The target is a bacterial type II toxin-antitoxin system toxin of the RelE/ParE family.

Target sequence: MYKLVVTELAHQDLDSIISYIAIQLANPTAASDFLYEVDKCYSYLKSNPEMYSKCNYSRLEKEDYHKAVIKNYILVYKVDESNKTVIVLRFFYGAREYAKLL

Starting minibinder sequence: LEHLKKLNDEQIEEKIDQILDALEKSENPHKEALIELVRAMRGVVRRSDTPEDRLSIAVRAFGIIYTLANSLGFPKVAKIIEAN

Structure prediction before any mutation:
Amino acid sequence: MYKLVVTELAHQDLDSIISYIAIQLANPTAASDFLYEVDKCYSYLKSNPEMYSKCNYSRLEKEDYHKAVIKNYILVYKVDESNKTVIVLRFFYGAREYAKLL
Amino acid sequence: LEHLKKLNDEQIEEKIDQILDALEKSENPHKEALIELVRAMRGVVRRSDTPEDRLSIAVRAFGIIYTLANSLGFPKVAKIIEAN
Repeated sequence: MYKLVVTELAHQDLDSIISYIAIQLANPTAASDFLYEVDKCYSYLKSNPEMYSKCNYSRLEKEDYHKAVIKNYILVYKVDESNKTVIVLRFFYGAREYAKLL
Repeated sequence: LEHLKKLNDEQIEEKIDQILDALEKSENPHKEALIELVRAMRGVVRRSDTPEDRLSIAVRAFGIIYTLANSLGFPKVAKIIEAN
């Protein structure tokens, strides 16, 4: 099993997403559903970080980053094999937010 | 809300339990949606691997719940989060 580390920026991204859904969209139920999907994604990453990423990898990024799609958001992470650690780096809304990483 | 950063695992669980109890006793029409959100946040906290991560996630969750409590009209929930 891999360890999972969530960066401070990833925590901030997630907080912003949850606040947007719960407060701006006035939809706490959808916010809770999204958190449930994030938690499931974390469990998959801890068990098999390479299988999930192969489905969503983009050649344009060229940074050894992996991505997972969760509803309309993209989780960006990397794998530190020497420490058996998955590092969750960022959450972005769709392709527009994701492109800012480039 | 700086006092939240000093909570241990037992204090985090107690504060979440107090929030859920206050929500369940409320007559506010938003209570069920907020109960679901608080339960989902508790799940994420409980499944986190280290005490440091559990606290970090809990403090952020309390901030979101605090904002919602103030905007949706749950004054008892807001007071529970403010309390030392």

Every structure and binding outcome here is a model's prediction, and none has been measured in an experiment.

## Candidate 1: L68S

Q: The starting design is our template, the best design so far. What happens with the replacement L68S in its helix 4?

A: Predicted affinity falls. Binder L68 rests against target A22 and I23, and with serine the model cannot place the binder with confidence. A small polar side chain probably covers this nonpolar patch poorly, so leucine stays.

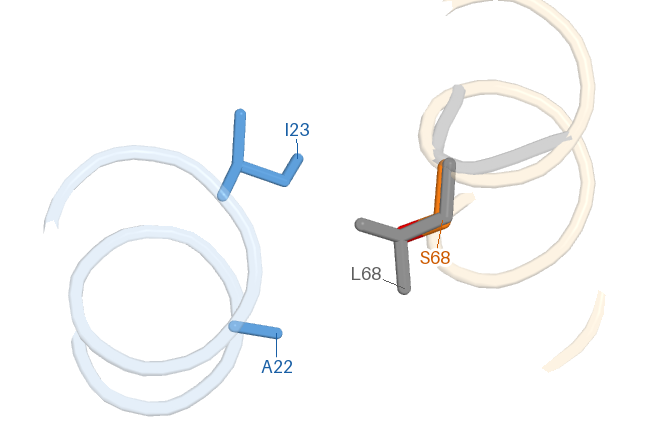
L68S overlaid on the template's pose, with the old side chain in gray, the new one in orange, and target A22 and I23 in blue. Here and below, any dashes link polar atoms that lie close in one sampled model; a bond that most other predictions lack is treated as absent in the text.

## Candidate 2: A40R

Q: How does A40R, in binder helix 3, compare with the template?

A: It ranks lower and is set aside. The alanine sits against target S32, whereas the arginine variant has no reliable docked position. Arginine may be awkward to accommodate here, but the contacts do not establish a cause.

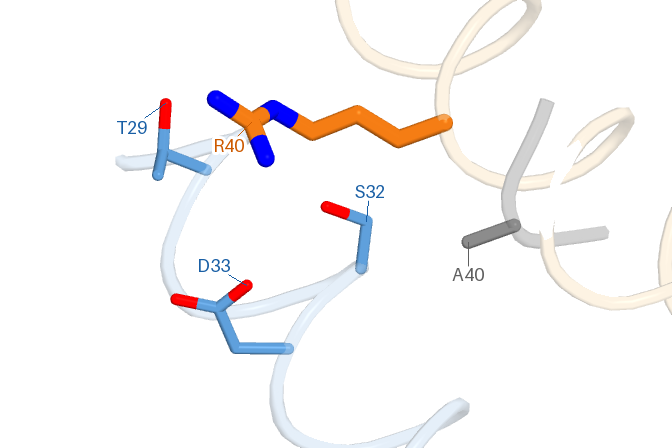
A40R beside target T29, S32 and D33.

## Candidate 3: S71K

Q: What would you expect from S71K in binder helix 4?

A: Predicted affinity rises sharply, and this becomes the template. Serine had no consistent partner, and lysine only grazes target I23. Elsewhere, binder L34 now meets target P28, while binder R47 gains packing against target Y42 and a backbone hydrogen bond to target K46. The lysine's own contact hardly explains so large a gain; perhaps the whole binder seats better.

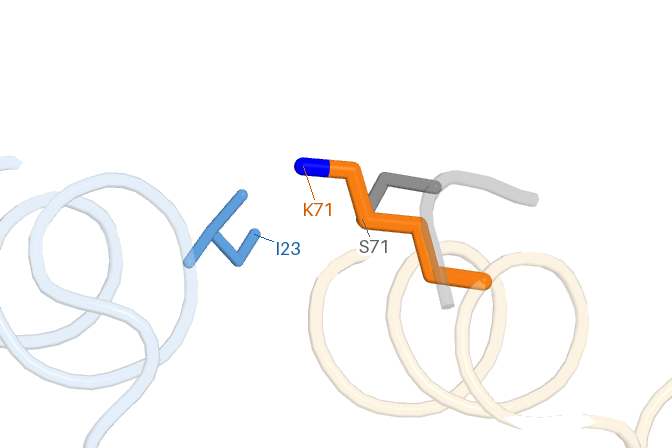
S71K near target I23.

## Candidate 4: A33L

Q: Suppose we enlarge a side chain in binder helix 3 with A33L. What follows?

A: By the model, this candidate is far less likely to bind. Binder A33 lies against target P28, and leucine leaves the docking uncertain. The helix may pass too close to that proline for a bulkier group to fit. Alanine is kept.

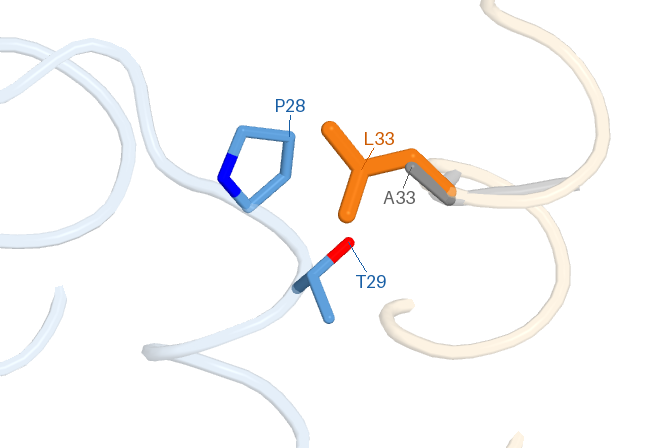
A33L superimposed on the template's pose, with target P28 and T29.

## Candidate 5: A40S

Q: What does adding a single hydroxyl to the binder, through A40S, do?

A: It is predicted to impair binding severely, so A40 remains. In this template the alanine touches target S32 and L35; with serine, no convincing complex emerges. One possibility is that a hydroxyl held so near the backbone loses water without finding a hydrogen-bond partner.

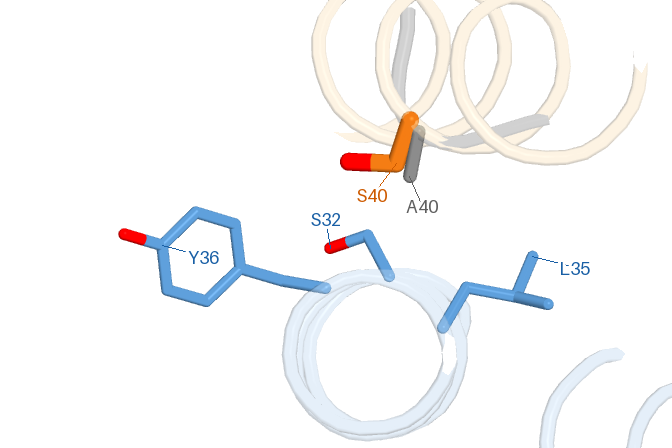
A40S on the template's pose, alongside target S32, L35 and Y36.

## Candidate 6: D49A

Q: Turn to the loop between binder helices 3 and 4. How does D49A fare?

A: It ranks far lower and is dropped. Binder D49 touches target K3, hydrogen-bonds to the backbone of target L4 and forms a salt bridge with target K46. A methyl group can supply neither polar interaction, which probably explains why the model loses confidence in the pose.

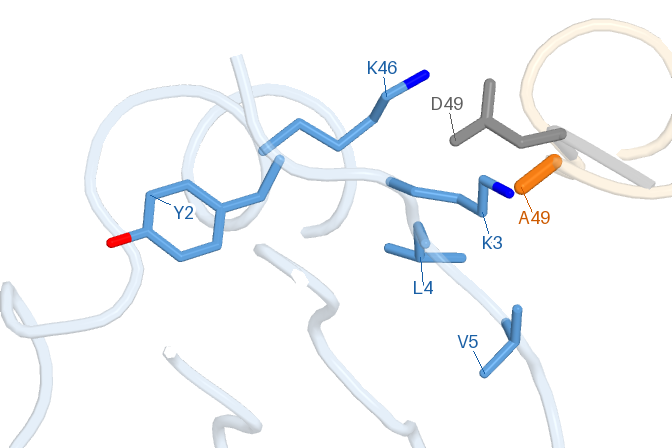
D49A overlaid on the template's pose, among target Y2, K3, L4, V5 and K46.

## Candidate 7: E36T

Q: Where would you rank E36T, in binder helix 3?

A: Far below the template, which stays as it is. The glutamate merely brushes target S32, yet the threonine variant cannot be docked reliably. That light contact does not explain the loss. Threonine's branch near the backbone is generally unfavorable in helices and could contribute.

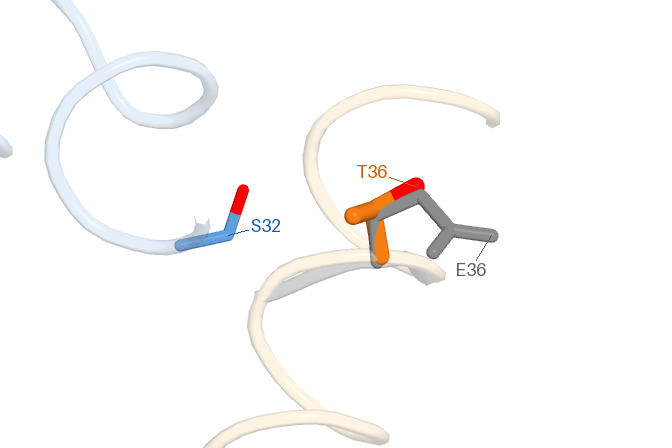
E36T placed on the template's pose, next to target S32.

## Candidate 8: G43R/R47S

Q: What if an arginine moves one turn along binder helix 3, through G43R/R47S?

A: The pair is predicted to impair binding and is not kept. Binder R43 packs against target D39, which glycine scarcely reached. Binder S47 hydrogen-bonds to that aspartate and retains the backbone bond to target K46, but lacks R47's salt bridge to target D39 and its packing along target D39, Y42, S43 and K46.

Binder L34, D49 and D53 also lose contacts with target P28, K3 and the V6 backbone, respectively. The relocated arginine apparently does not compensate, though the two effects cannot be separated.

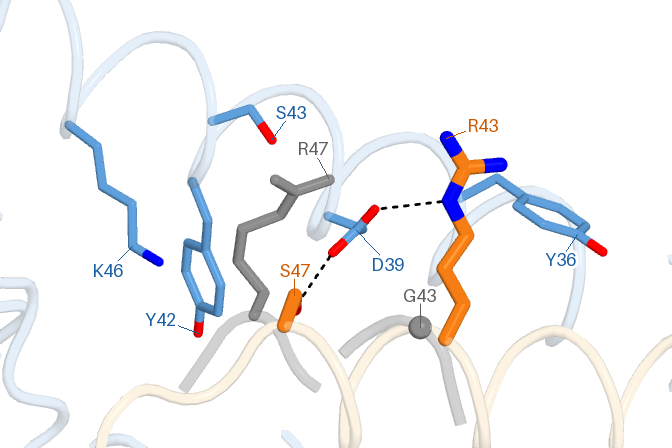
G43R/R47S with target Y36, D39, Y42, S43 and K46.

## Candidate 9: L68D

Q: How does the binder respond to a negative charge from L68D?

A: Predicted affinity falls steeply, and leucine is retained. Its packing against target A22 and I23 gives way to an uncertain pose. Burying a carboxylate against nonpolar groups is costly, and together with L68S this suggests that the position needs a hydrophobic side chain.

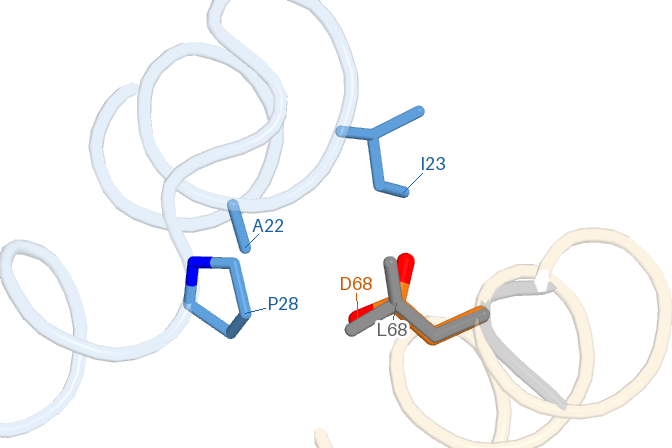
L68D superimposed on the template's pose, by target A22 and I23.

## Candidate 10: L37M

Q: L37M exchanges one hydrophobic residue for another in binder helix 3. What is the result?

A: It is predicted to improve binding and joins the template. Leucine touched target P28, A31 and S32; methionine keeps the first two and trades S32 for target A22. Its longer, flexible chain may follow this nonpolar surface better, even though binder L34 loses touch with target P28.

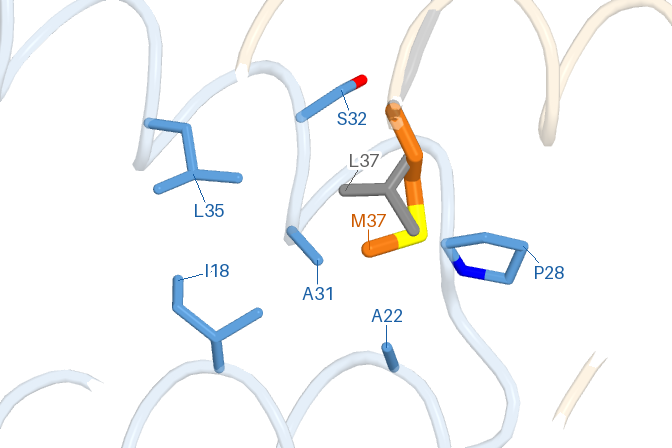
L37M among target I18, A22, P28, A31, S32 and L35.

## Candidate 11: G43Y/S56H

Q: What comes of putting rings on binder helices 3 and 4 with G43Y/S56H?

A: The candidate ranks much lower, and neither replacement is kept. Where glycine hardly touched target D39, binder Y43 hydrogen-bonds to it and packs against it and target Y36. Binder S56 had rested on target H11, but histidine only skims target E8 and H11.

Binder E36 switches its hydrogen bond from target Y36 to T29, and binder V44 reaches target L35. Binder R47 exchanges packing against target Y42 and S43 for a hydrogen bond to the latter. The new contacts may not repay the disturbed ones, but neither replacement can be blamed alone.

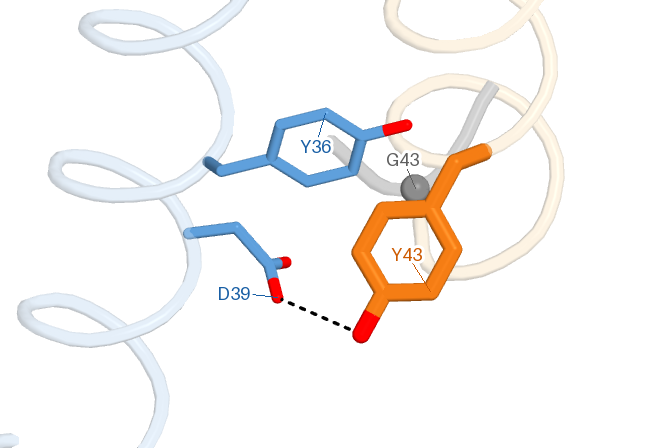
G43Y beside target Y36 and D39.

## Candidate 12: D49H/R60N

Q: And D49H/R60N, which alters the binder's loop and helix 4 together?

A: Binding becomes far less likely, by the model, and the template stands. Histidine lacks the negative charge that binder D49 offers target K46. Asparagine cannot reproduce the salt bridge to target E8 made by binder R60, which also lies along target H11 and D15. No dependable pose results, and the loop change is a plausible cause given D49A, though it is not isolated here.

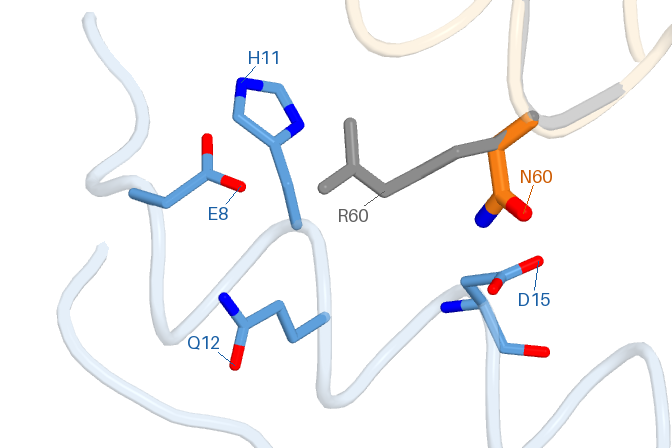
R60N on the template's pose, with target E8, H11, Q12 and D15.

## Candidate 13: R39Y/D49E

Q: How do you expect R39Y/D49E, in binder helix 3 and the loop, to rank?

A: Much lower, so both are discarded. Binder R39 only grazed target Y36, while binder D49 engaged target K3, L4 and K46; the variant has no trustworthy placement. Glutamate preserves the charge, but its extra length may spoil the hydrogen bond to the target backbone. The tyrosine could also be responsible.

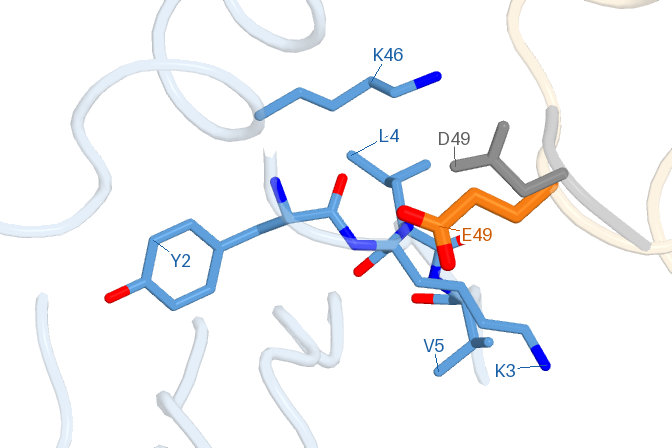
D49E overlaid on the template's pose, near target Y2, K3, L4, V5 and K46.

## Candidate 14: R47K

Q: R47K swaps one positive binder residue for another. What does the model say?

A: It predicts a large fall in affinity, and arginine stays. Binder R47 pairs with target D39 while lying across target Y42, S43 and K46; with lysine, the docking is uncertain. Charge alone seems insufficient, perhaps because arginine's flat guanidinium group offers broader packing and several hydrogen-bond directions.

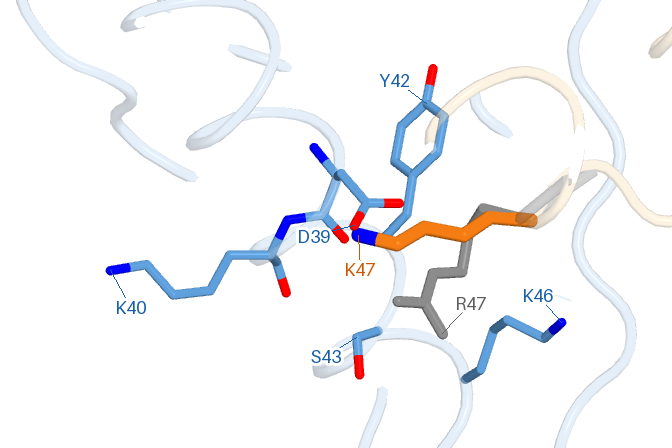
R47K placed on the template's pose, with target D39, K40, Y42, S43 and K46.

## Candidate 15: S48L/I57F

Q: What happens with larger side chains in the binder's loop and helix 4, as in S48L/I57F?

A: Predicted affinity rises, and both enter the template. Binder L48 settles against target Y42, where serine had no lasting contact. Binder F57 reaches target L14 and L35, whereas isoleucine lay against target H11.

Binder K71 now packs against target I23, while binder R47 and D49 give up packing with target K46 and K3, respectively. Extra hydrophobic burial is a reasonable explanation, with the credit belonging to the pair.

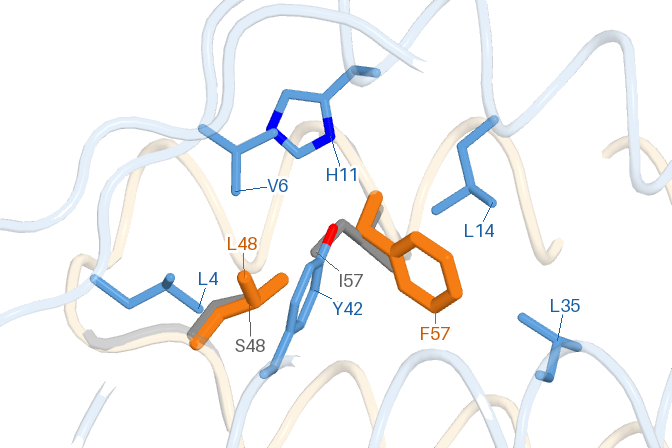
S48L/I57F among target L4, V6, H11, L14, L35 and Y42.

## Candidate 16: M37L/A40K

Q: M37L/A40K restores leucine and adds lysine in binder helix 3. Where does it land?

A: About level with the template, which is retained. Binder L37 keeps target A31, loses target A22 and P28, and gains a backbone hydrogen bond to target S32. Binder K40 adds target S32 to alanine's partners, target L35 and Y36.

Binder L34 and I64 pick up target P28 and I23, respectively, as binder E36 loses its bond to target Y36. Gains and losses may cancel. Position 40 can evidently hold a long side chain in this setting, so size alone is unlikely to explain A40R.

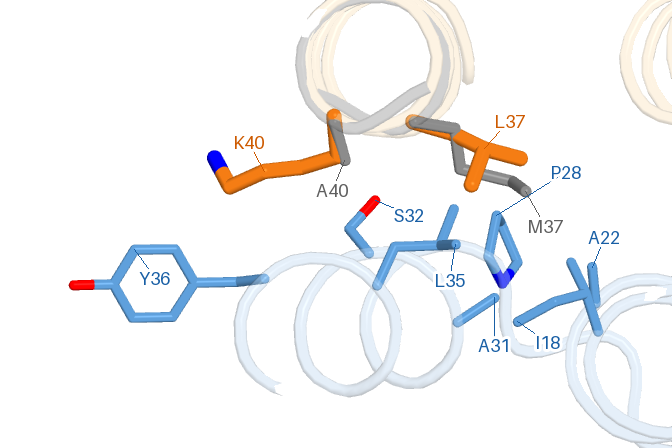
M37L/A40K with target I18, A22, P28, A31, S32, L35 and Y36.

## Candidate 17: R47Q

Q: What about a neutral amide in the binder, through R47Q?

A: It is predicted to impair binding greatly and is not adopted. Glutamine cannot form arginine's salt bridge with target D39 and has less reach along target Y42 and S43. The model finds no secure pose. Taken with R47K, this suggests that both charge and shape matter.

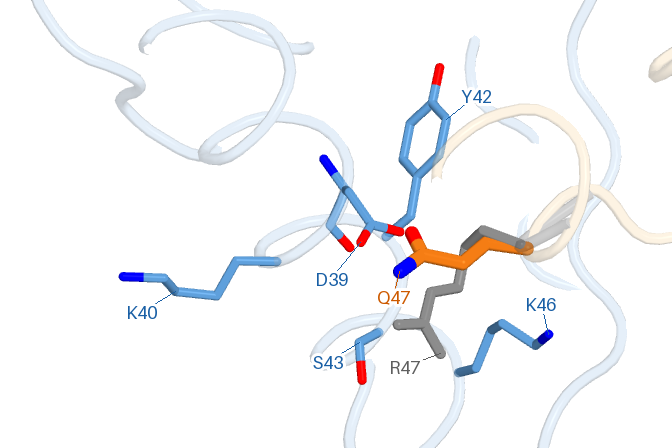
R47Q superimposed on the template's pose, beside target D39, K40, Y42, S43 and K46.

## Candidate 18: R60P

Q: How does R60P, within binder helix 4, affect the prediction?

A: Predicted affinity is essentially unchanged, and the template keeps arginine. Proline still touches target D15 but gives up the salt bridge to target E8 and the packing against target H11. Binder D49 and I64 gain contacts with target K3 and I23, while binder M41 and K71 lose theirs with target L35 and I23.

The salt bridge thus appears dispensable. Proline usually strains a helix, and the contacts do not explain why it is tolerated.

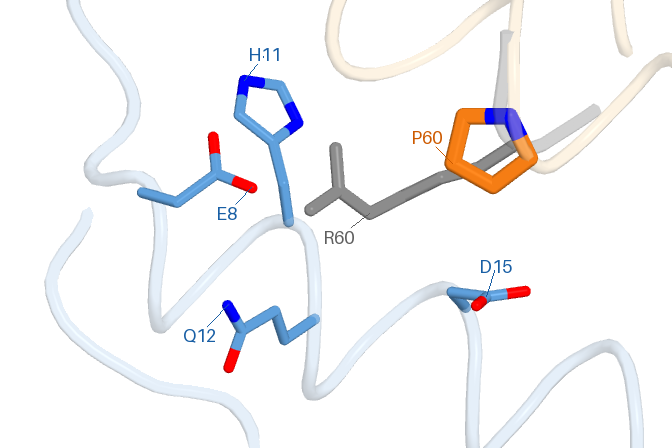
R60P near target E8, H11, Q12 and D15.

## Candidate 19: R47K/G63R

Q: What follows from R47K/G63R, spanning binder helices 3 and 4?

A: It ranks far lower, leaving the template intact. The binder docks differently: its K47 keeps none of arginine's contacts with target D39, Y42, S43 and K46. Binder R63 only brushes target E8 and H11, where glycine had no regular partner. The result agrees with R47K alone, and G63R's own effect is unknown.

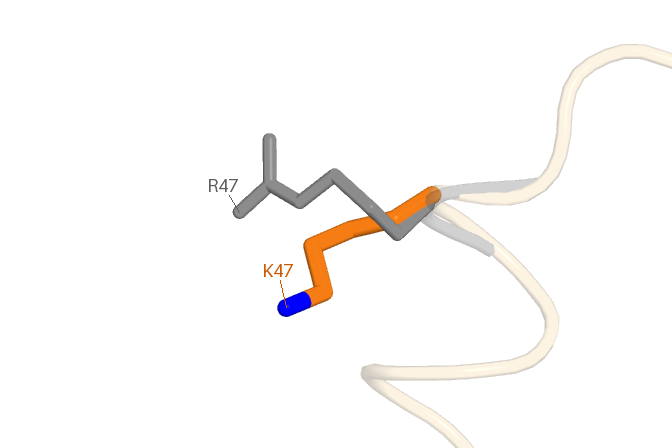
R47K with the old binder laid onto the new pose, where no target residue is near enough to be drawn.

## What the target wants

The best design overall is candidate 15. It carries L37M/S48L/I57F/S71K, ranks far above the start and has a confidently predicted interface.

Final sequence: LEHLKKLNDEQIEEKIDQILDALEKSENPHKEALIEMVRAMRGVVRRLDTPEDRLSFAVRAFGIIYTLANKLGFPKVAKIIEAN

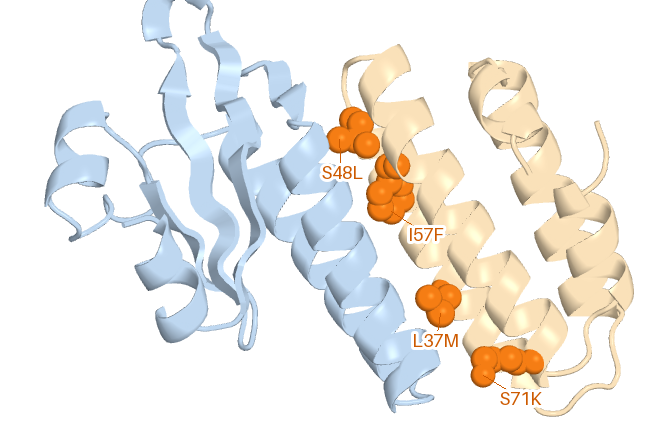
The whole final complex, with the target in pale blue, the binder in pale orange and the side chains that differ from the start as orange spheres.

The predictions favor two polar anchors on the binder. One is arginine at 47, pairing with target D39 and lying along target Y42 and S43. The other is aspartate at 49, engaging target K46 and the L4 backbone. Binder R60's salt bridge seems much less important.

They also favor hydrophobic cover: binder L68 on target A22 and I23, binder M37 on target A22, P28 and A31, and, as a pair, binder L48 on target Y42 with binder F57 on target L14 and L35. On the binder, lysine is strongly preferred to serine at 71, and alanine suits 33 and 40, although lysine at 40 is tolerated alongside M37L. Binder E36, which hydrogen-bonds to target Y36 in the final model, is also worth keeping.

The binder changes that the predictions disfavor are replacing either anchor, even with a residue of like charge at 47, and introducing short polar groups at 68, leucine's bulk at 33, threonine at 36, or serine or arginine at 40. Large residues at 43 also rank lower, though they appear only together with other replacements.